Mutating a minibinder against a DinB family protein

The target was a DinB family protein from an Anaerolineales bacterium, possibly a single domain of it. Its binding site was a mixture of helices and loops, with charged, polar and hydrophobic side chains.

Target sequence: MSTPLVEIRQALMVSQAEFLALLARFQPETLHQQIDNEPWTPAVILLHMCEAREHYTADVGRLLASDFKARVGRATDDPQRMTEIAAAATGVATAEQIEGRLRDSFARMMRVLDGVQEADLDRPVTLARPGFEDLRLAGFIGRFLVGHHQMHVNQLTALTD

Starting binder, 73 residues: MKKFKGAHVLKNRKNPDIDYDLIKSLHEEFSSLYEKGKEPSLESQIKLHALKRKAKNDKEVLDALYEIESFLV

Folding the sequences together gives this model.
């Protein structure tokens, strides 16, 4: 029997497998090159995805630890977000380092999600930026983790065609 | 395609300091890419950030910019 939390975990596991398979398809020299009309290199896409996963995982952790009183999220001009994207664009990360971060951030995310109960999914979430009124935990995870993963899988997949 | 609730700012154009054509183009880019499962370029994101700063005292324009930003998480 499939529940919303089981579906969330399954979607994230599928996306993780897709990221690892996609990473394996890029040679070291193409990992840091712009391909087609995509301004983000494969490495920038993957490292940004990892950084965002880490950030929103920590947000879920803070919600749980604060009984949903913590304010979470970030504006897209958040300095750490922008700094990490710029760092990824320097072209120094190896495929091994990217794979390690994919695996470590995924393990951490799944451990935090183990703390989420089905009843938590209906609890309100307060974001640090406007544009997401009436957001519940299910919507937060769905948009900022599940959907965000799928979007970057799609972005990266387009570069392997 | 999600309807642009902020479209009225493009018709009214009350603030002479705002590049409304840029707002329109950013909405078209962000919403179209979102439907395709893609993220807008870093250059376009930076343009959005600059518009947010320029519109800091213009609630109506800021609300439209927040709507555009909501395509990006």
């Amino acid at each position: 029997m499939s529940t919303p939390l089981v579906e969330i975990r399954q979607a994230l596991m599928v996306s993780q497998a897709e990221f690892l398979a996609l990473l394996a398809r890029f040679q070291p020299e193409t990992l840091h090159q712009q391909i087609d009309n995509e301004p983000w290199t494969p490495a920038v896409i993957l490292l940004h995805m990892c950084e965002a996963r880490e950030h929103y995982t920590a947000d879920v952790g803070r919600l749980l630890a604060s009984d949903f009183k913590a304010r979470v999220g970030r504006a897209t001009d958040d300095p750490q977000r922008m700094t990490e994207i710029a760092a990824a664009a320097t072209g120094v990360a190896t495929a091994e380092q990217i794979e390690g971060r994919l695996r470590d951030s995924f393990a951490r995310m799944m451990r935090v999600l183990d703390g989420v109960q089905e009843a938590d999914l209906d609890r309100p979430v307060t974001l640090a930026r406007p544009g997401f009124e009436d957001l519940r935990l299910a919507g937060f995870i769905g948009r900022f983790l599940v959907g965000h993963h799928q979007m970057h899988v799609n972005q990266l997949t387009a570069l392997t065609d | 395609m999600k309807k642009f609730k902020g479209a009225h700012v493009l018709k009214n154009r009350k603030n002479p300091d705002i590049d409304y054509d840029l707002i329109k183009s950013l909405h078209e880019e962000f919403s179209s890419l979102y439907e395709k499962g893609k993220e807008p370029s870093l250059e376009s994101q930076i343009k959005l950030h600059a518009l947010k700063r320029k519109a800091k005292n213009d609630k109506e324009v800021l609300d439209a910019l927040y709507e555009i930003e909501s395509f990006l998480v």

The target's loops supplied P39, W40, T76, D77 and the stretch from R129 to F132, while its helices supplied residues such as R81, M82, R143 and M151. All structures and binding effects described here were computed, and none was measured. Each mutant was made from the best design so far, called the template, and compared with it.

The first mutant combined Y34->R and F71->L. Binder Y34, in helix 2, rested against target R143, which F71, in helix 4, only grazed. The pair was predicted to destabilize the complex severely, and no reliable binding arrangement emerged. An arginine beside R143 might have been repelled, but the effects of the two mutations could not be separated.

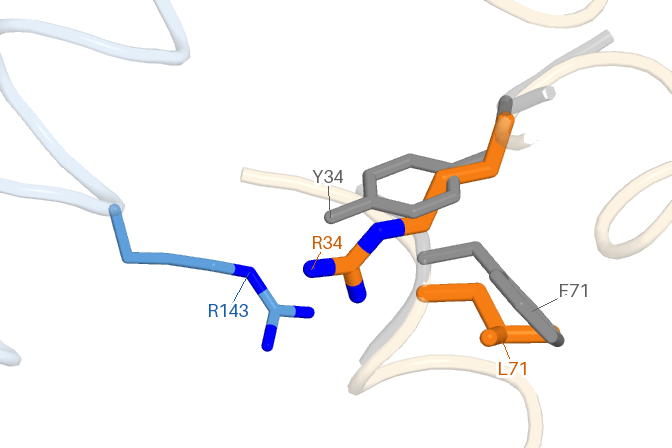
Y34->R and F71->L near target R143, with old side chains in gray, new ones in orange and target residues in blue. Only one of the repeated predictions is pictured each time, with dashes for its possible hydrogen bonds; the discussion ignores those that don't recur across predictions.

S41->Y changed a binder loop serine that lay against target P39. It was predicted to stabilize the complex and became the template. The tyrosine still met P39, and the backbone of binder G37 gained a hydrogen bond to target N154. Aromatic rings often sit well against proline, so the broader surface probably suited this spot.

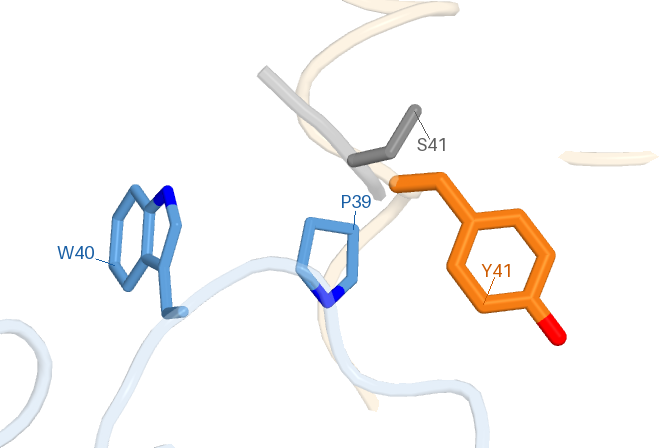
S41->Y beside target P39 and W40.

E69->T altered helix 4, where the glutamate hydrogen-bonded to the side chain and backbone of target T76 and formed a salt bridge with target R129, despite lying near the target's acidic D77. Strong destabilization was predicted. The binder could not be placed with confidence, perhaps because threonine was too short for those bonds and had no charge to offer R129.

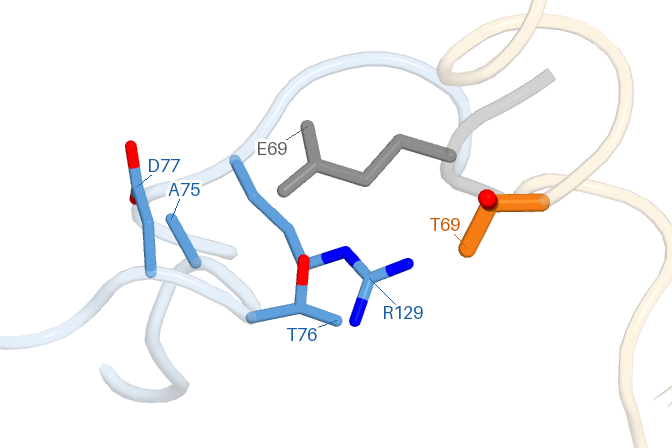
E69->T with target A75, T76, D77 and R129.

Also in helix 4, Y66->R replaced a ring that leaned on target P130. This was predicted to destabilize the complex greatly, leaving the new contacts uncertain. A flexible, charged arginine was probably a poor substitute for an aromatic face against proline.

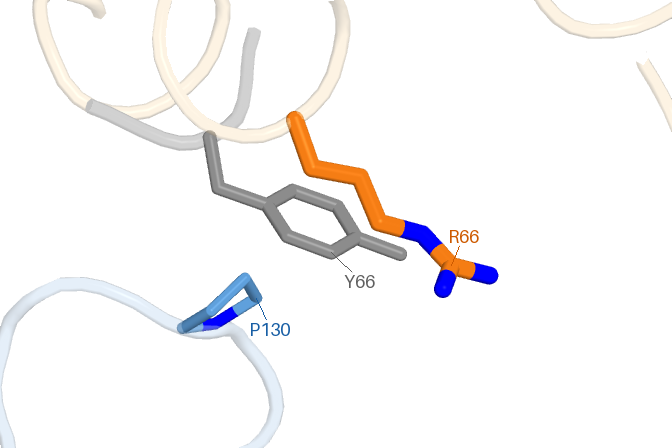
Y66->R next to target P130.

L72->Y lay in the binder's C-terminal loop, where leucine touched target T76 and its backbone hydrogen-bonded to target R129. The predicted result was a much less stable complex with no dependable structure. Tyrosine could in principle make the same backbone bond, which suggested a problem with the size or shape of its side chain.

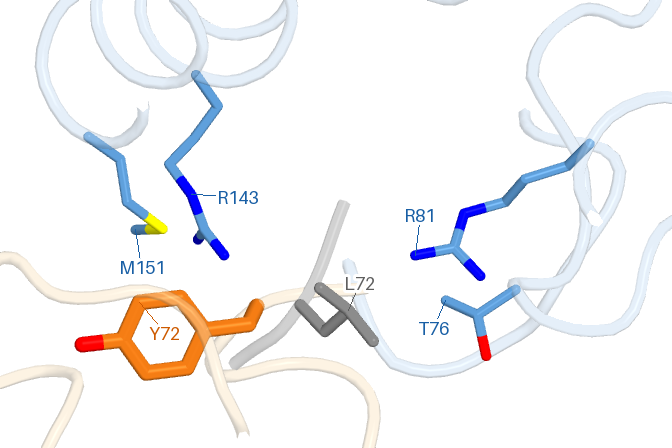
L72->Y laid onto the template's pose, with target T76, R81, R143 and M151.

E69->D shortened the binder glutamate that reached target T76 and R129 by one carbon, keeping its charge. It was predicted to destabilize the complex sharply, and the binding geometry was unresolved. Negative charge alone was apparently insufficient, and the acid group likely needed glutamate's full reach.

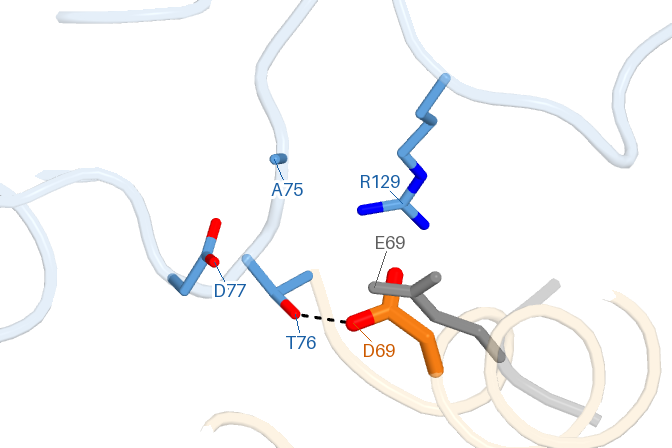
E69->D among target A75, T76, D77 and R129.

E69->K reversed the charge at the same position, beside target T76, D77 and R129. A large loss of stability was predicted, with no trustworthy contacts to inspect. Any attraction between lysine and D77 was presumably outweighed by facing the positive R129 and losing the hydrogen bond acceptor for T76.

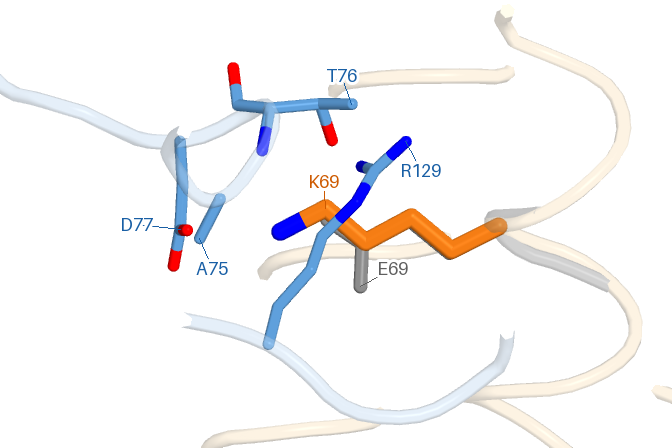
E69->K laid onto the template's pose, with target A75, T76, D77 and R129.

With E69->A, the side chain bonded to target T76 and R129 became a methyl group. This too was predicted to destabilize the complex heavily, and the binder's position was uncertain. Together, the four replacements suggested that glutamate's length and charge were both needed.

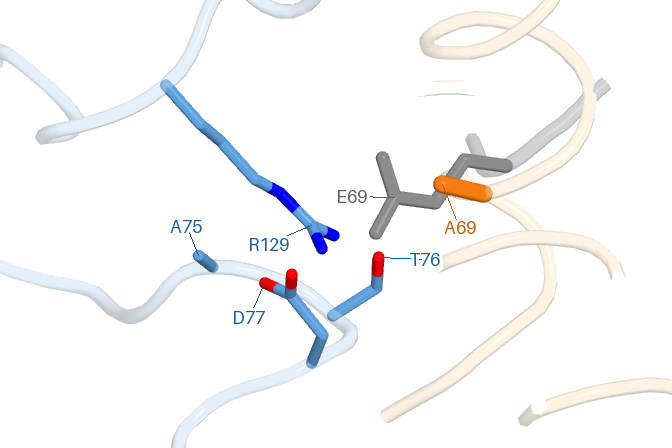
E69->A near target A75, T76, D77 and R129.

L72->D put a small acid in place of the binder leucine resting on target T76. The complex was predicted to be far less stable, and no convincing arrangement was found. Since tyrosine had also fared badly, the position seemed to prefer a medium-sized aliphatic side chain, even with target arginines nearby.

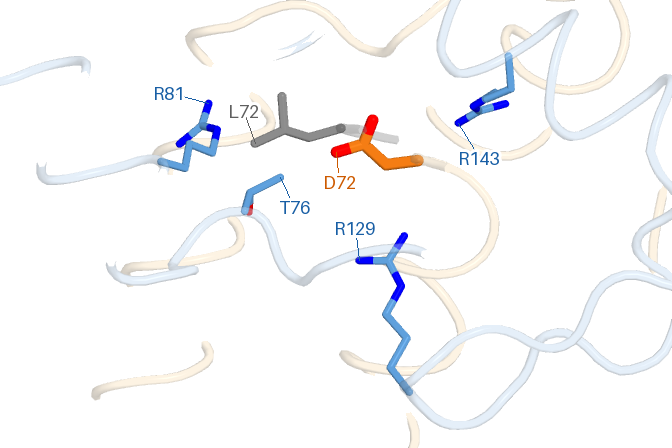
L72->D with target T76, R81, R129 and R143.

In helix 3, H49->F replaced a histidine that hydrogen-bonded to the backbone and side chain of target T76 and nestled against target T76, D77 and M82. It was predicted to destabilize the complex severely. The new contacts could not be established, but phenylalanine lacks histidine's ring nitrogens, so losing the bonds to T76 was a likely cause.

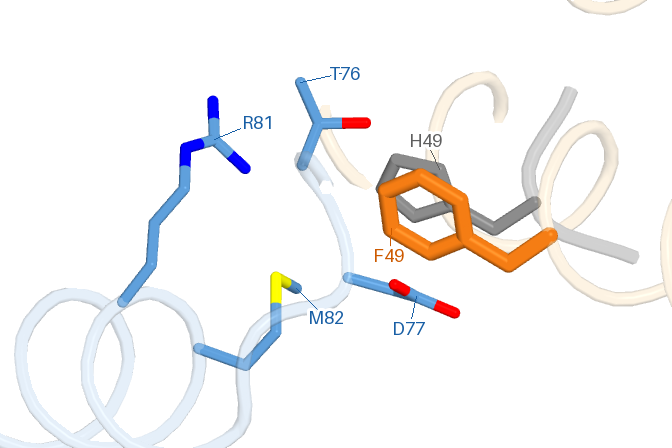
H49->F beside target T76, D77, R81 and M82.

Y66->N exchanged the binder ring on target P130 for a short amide. The prediction was a steep drop in stability, without a well-defined complex. Like arginine, asparagine probably could not cover the proline as tyrosine had.

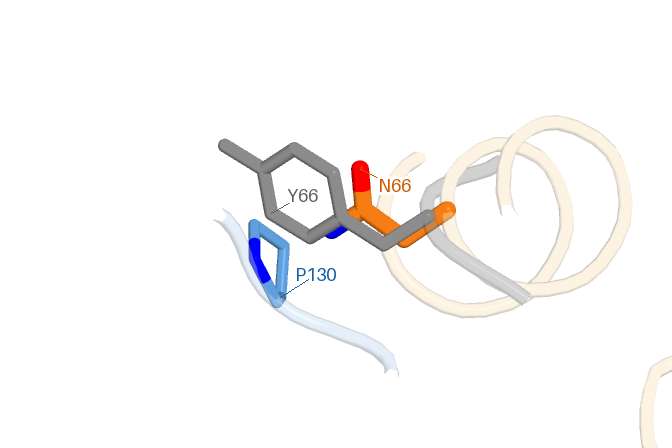
Y66->N next to target P130.

S70->D changed a helix 4 serine that sat against target G131 and F132 and hydrogen-bonded through its backbone to target R143. It was predicted to destabilize the complex strongly, and the binder had no clear placement. A larger, charged group may have been hard to fit against that target loop.

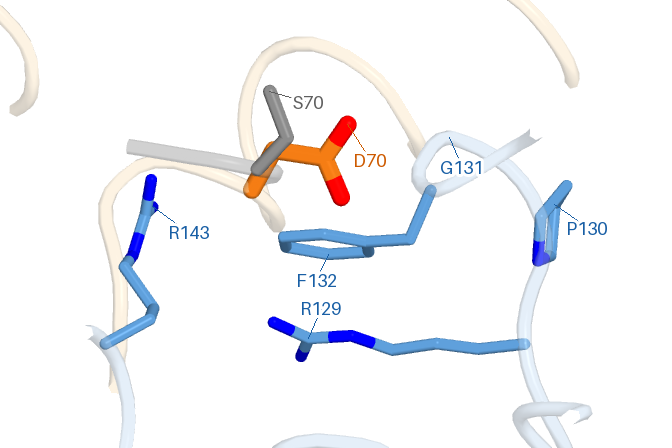
S70->D with target R129, P130, G131, F132 and R143.

E39->L and V73->F came together. Binder E39, in a loop, touched target W40 and M151, formed a salt bridge with R81 and hydrogen-bonded to H152. The binder's terminal V73 lay against target R143, F144 and H148, with a backbone hydrogen bond to Y56. The double mutant was predicted to be far less stable in complex, with no reliable geometry. Lost polar bonds, crowding by phenylalanine or both could have been responsible.

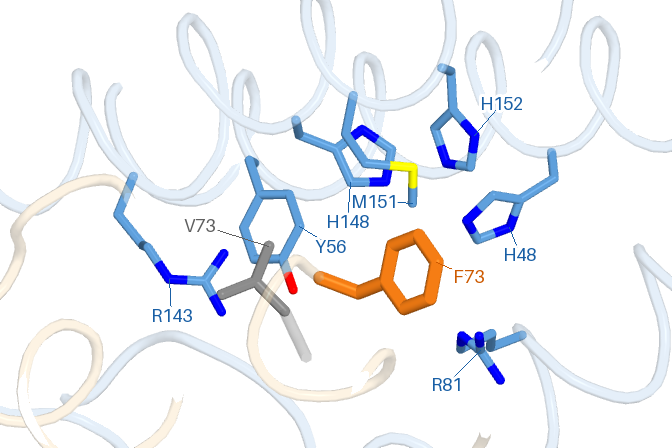
V73->F with surrounding target residues, including Y56, R143, H148 and H152.

L42->Y changed a helix 3 leucine that, in this template, contacted target W40. The mutation was predicted to stabilize the complex and was carried forward with Y41. Tyrosine kept W40 and also reached target M82 and I85, although binder E39 lost its contact with W40. The larger ring likely spanned this hydrophobic patch more fully.

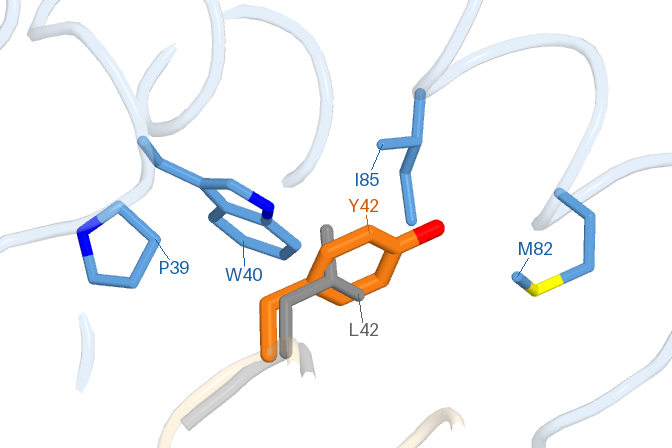
L42->Y among target P39, W40, M82 and I85.

F71->Y added a hydroxyl to a helix 4 residue that had no consistent contact with the target. It was predicted to destabilize the complex greatly. The tyrosine only brushed target R143. Binder E39 and V73 gained contacts with target H152 and Y56, respectively, while binder G37 lost its bond to target N154. These shifts did not readily explain so large an effect.

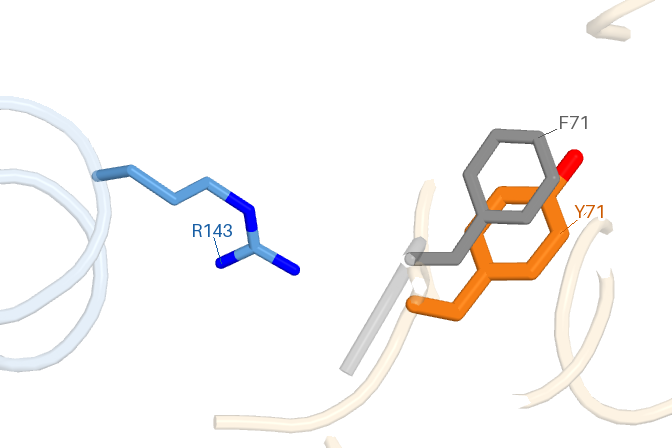
F71->Y near target R143.

Y66->T placed a small, branched side chain where the binder's tyrosine met target P130. A major loss of stability was predicted. Threonine still touched P130, and binder K38 and E39 gained contacts with target Q155 and W40, respectively. However, binder G37 lost its bond to target N154, binder H49 its bond to the target T76 backbone, and binder Y42 its contact with target W40. With all three replacements faring poorly, the ring at 66 may have helped seat the wider interface.

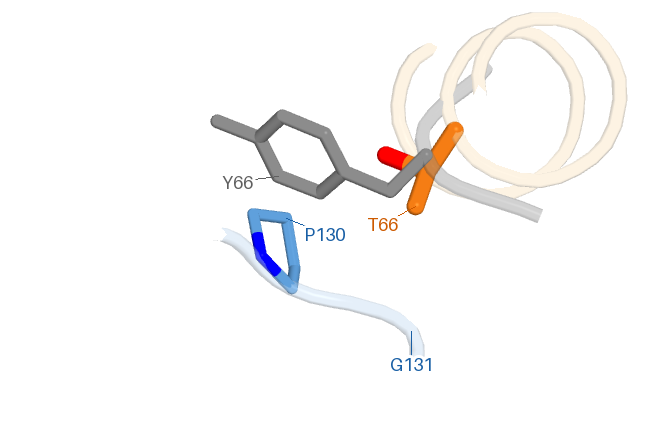
Y66->T beside target P130 and G131.

Y34->F removed the hydroxyl from the helix 2 tyrosine, which at this stage lay against target M151. This was predicted to destabilize the complex sharply. The ring still touched M151, binder E39 gained contacts with target H148 and H152, and binder V73 gained one with target Y56. The hydroxyl appeared to matter, though these contacts did not show why.

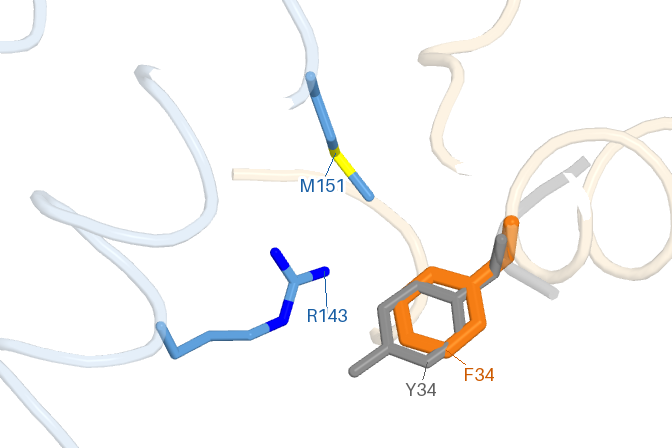
Y34->F with target R143 and M151.

K38->R and I46->L were made together. Binder K38, in a loop, only skimmed target M151, and I46, in helix 3, made similarly faint contact with target M82. The pair was predicted to stabilize the complex, and both entered the template. Binder R38 formed a salt bridge with target E38 and lay along target N154 and Q155, while L46 stayed marginal. Binder E39 lost its salt bridge to target R81 but gained a hydrogen bond to target H148 and packing against H152. The arginine's contacts offered a plausible explanation, but neither mutation was tested alone.

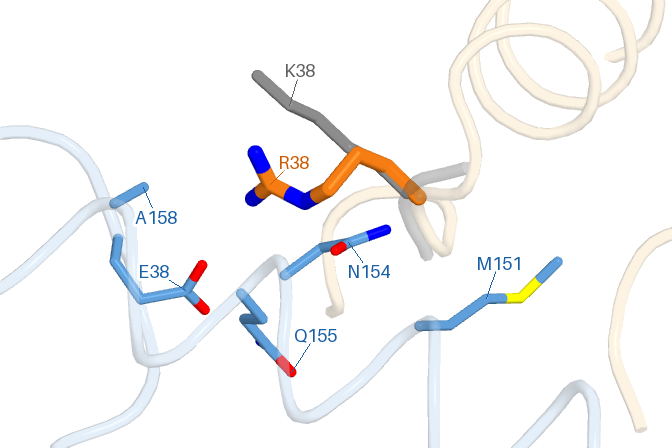
K38->R with target E38, M151, N154, Q155 and A158.

Y34->D replaced a binder tyrosine that now hydrogen-bonded to target R143 and rested on both R143 and M151. Severe destabilization was predicted, and no credible binding arrangement emerged. Aspartate could in principle pair with arginine, but probably lacked the reach and surface to do so while covering M151. Alongside the phenylalanine result, this suggested a need for both ring and hydroxyl.

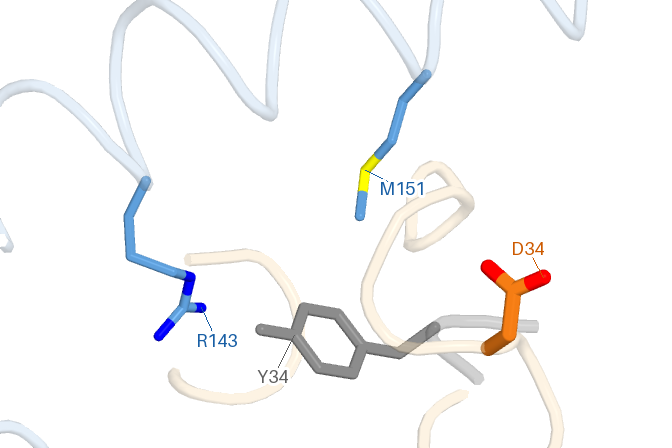
Y34->D laid onto the template's pose, with target R143 and M151.

The best design carried K38->R, S41->Y, L42->Y and I46->L. Together they were predicted to stabilize the complex greatly relative to the start, and the interface was modelled with confidence.

Final binder sequence: MKKFKGAHVLKNRKNPDIDYDLIKSLHEEFSSLYEKGREPYYESQLKLHALKRKAKNDKEVLDALYEIESFLV

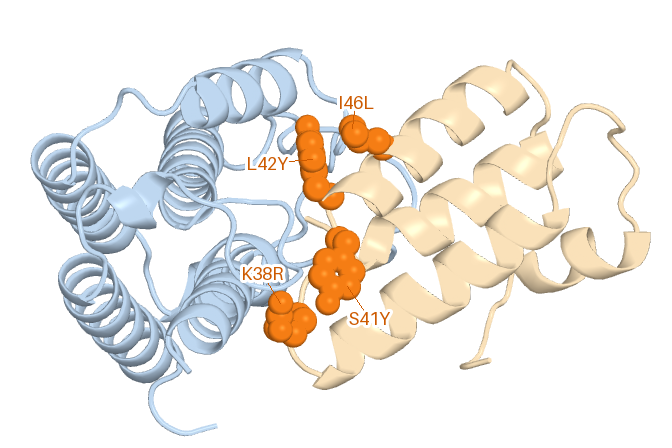
The final complex, with the target in pale blue, the binder in pale orange and side chains that differ from the start as orange spheres.

Overall, the predictions favored a precise polar fit around target T76, D77 and R129. On the binder, that meant histidine at 49 and glutamate at 69 for hydrogen bonding, with leucine at 72 for packing. They also favored tyrosine at 66 against target P130, a small serine at 70 against target G131 and F132, and tyrosine at 34 across target R143 and M151. Binder E39, Q45, K52 and V73 added further contacts, though none was mutated on its own.

The predicted gains came from the binder's loop before helix 3 and the start of that helix: tyrosine at 41 on target P39, tyrosine at 42 over target W40, M82 and I85, and possibly arginine at 38 facing target E38, tested only with leucine at 46. The predictions argued against shortening binder E69 or changing its charge, removing the ring at 66, or placing aspartate at 34, 70 or 72 simply because target arginines were close. Aromatic rings were not interchangeable either, as phenylalanine at binder positions 34 or 49 and tyrosine at 71 or 72 were all strongly disfavored.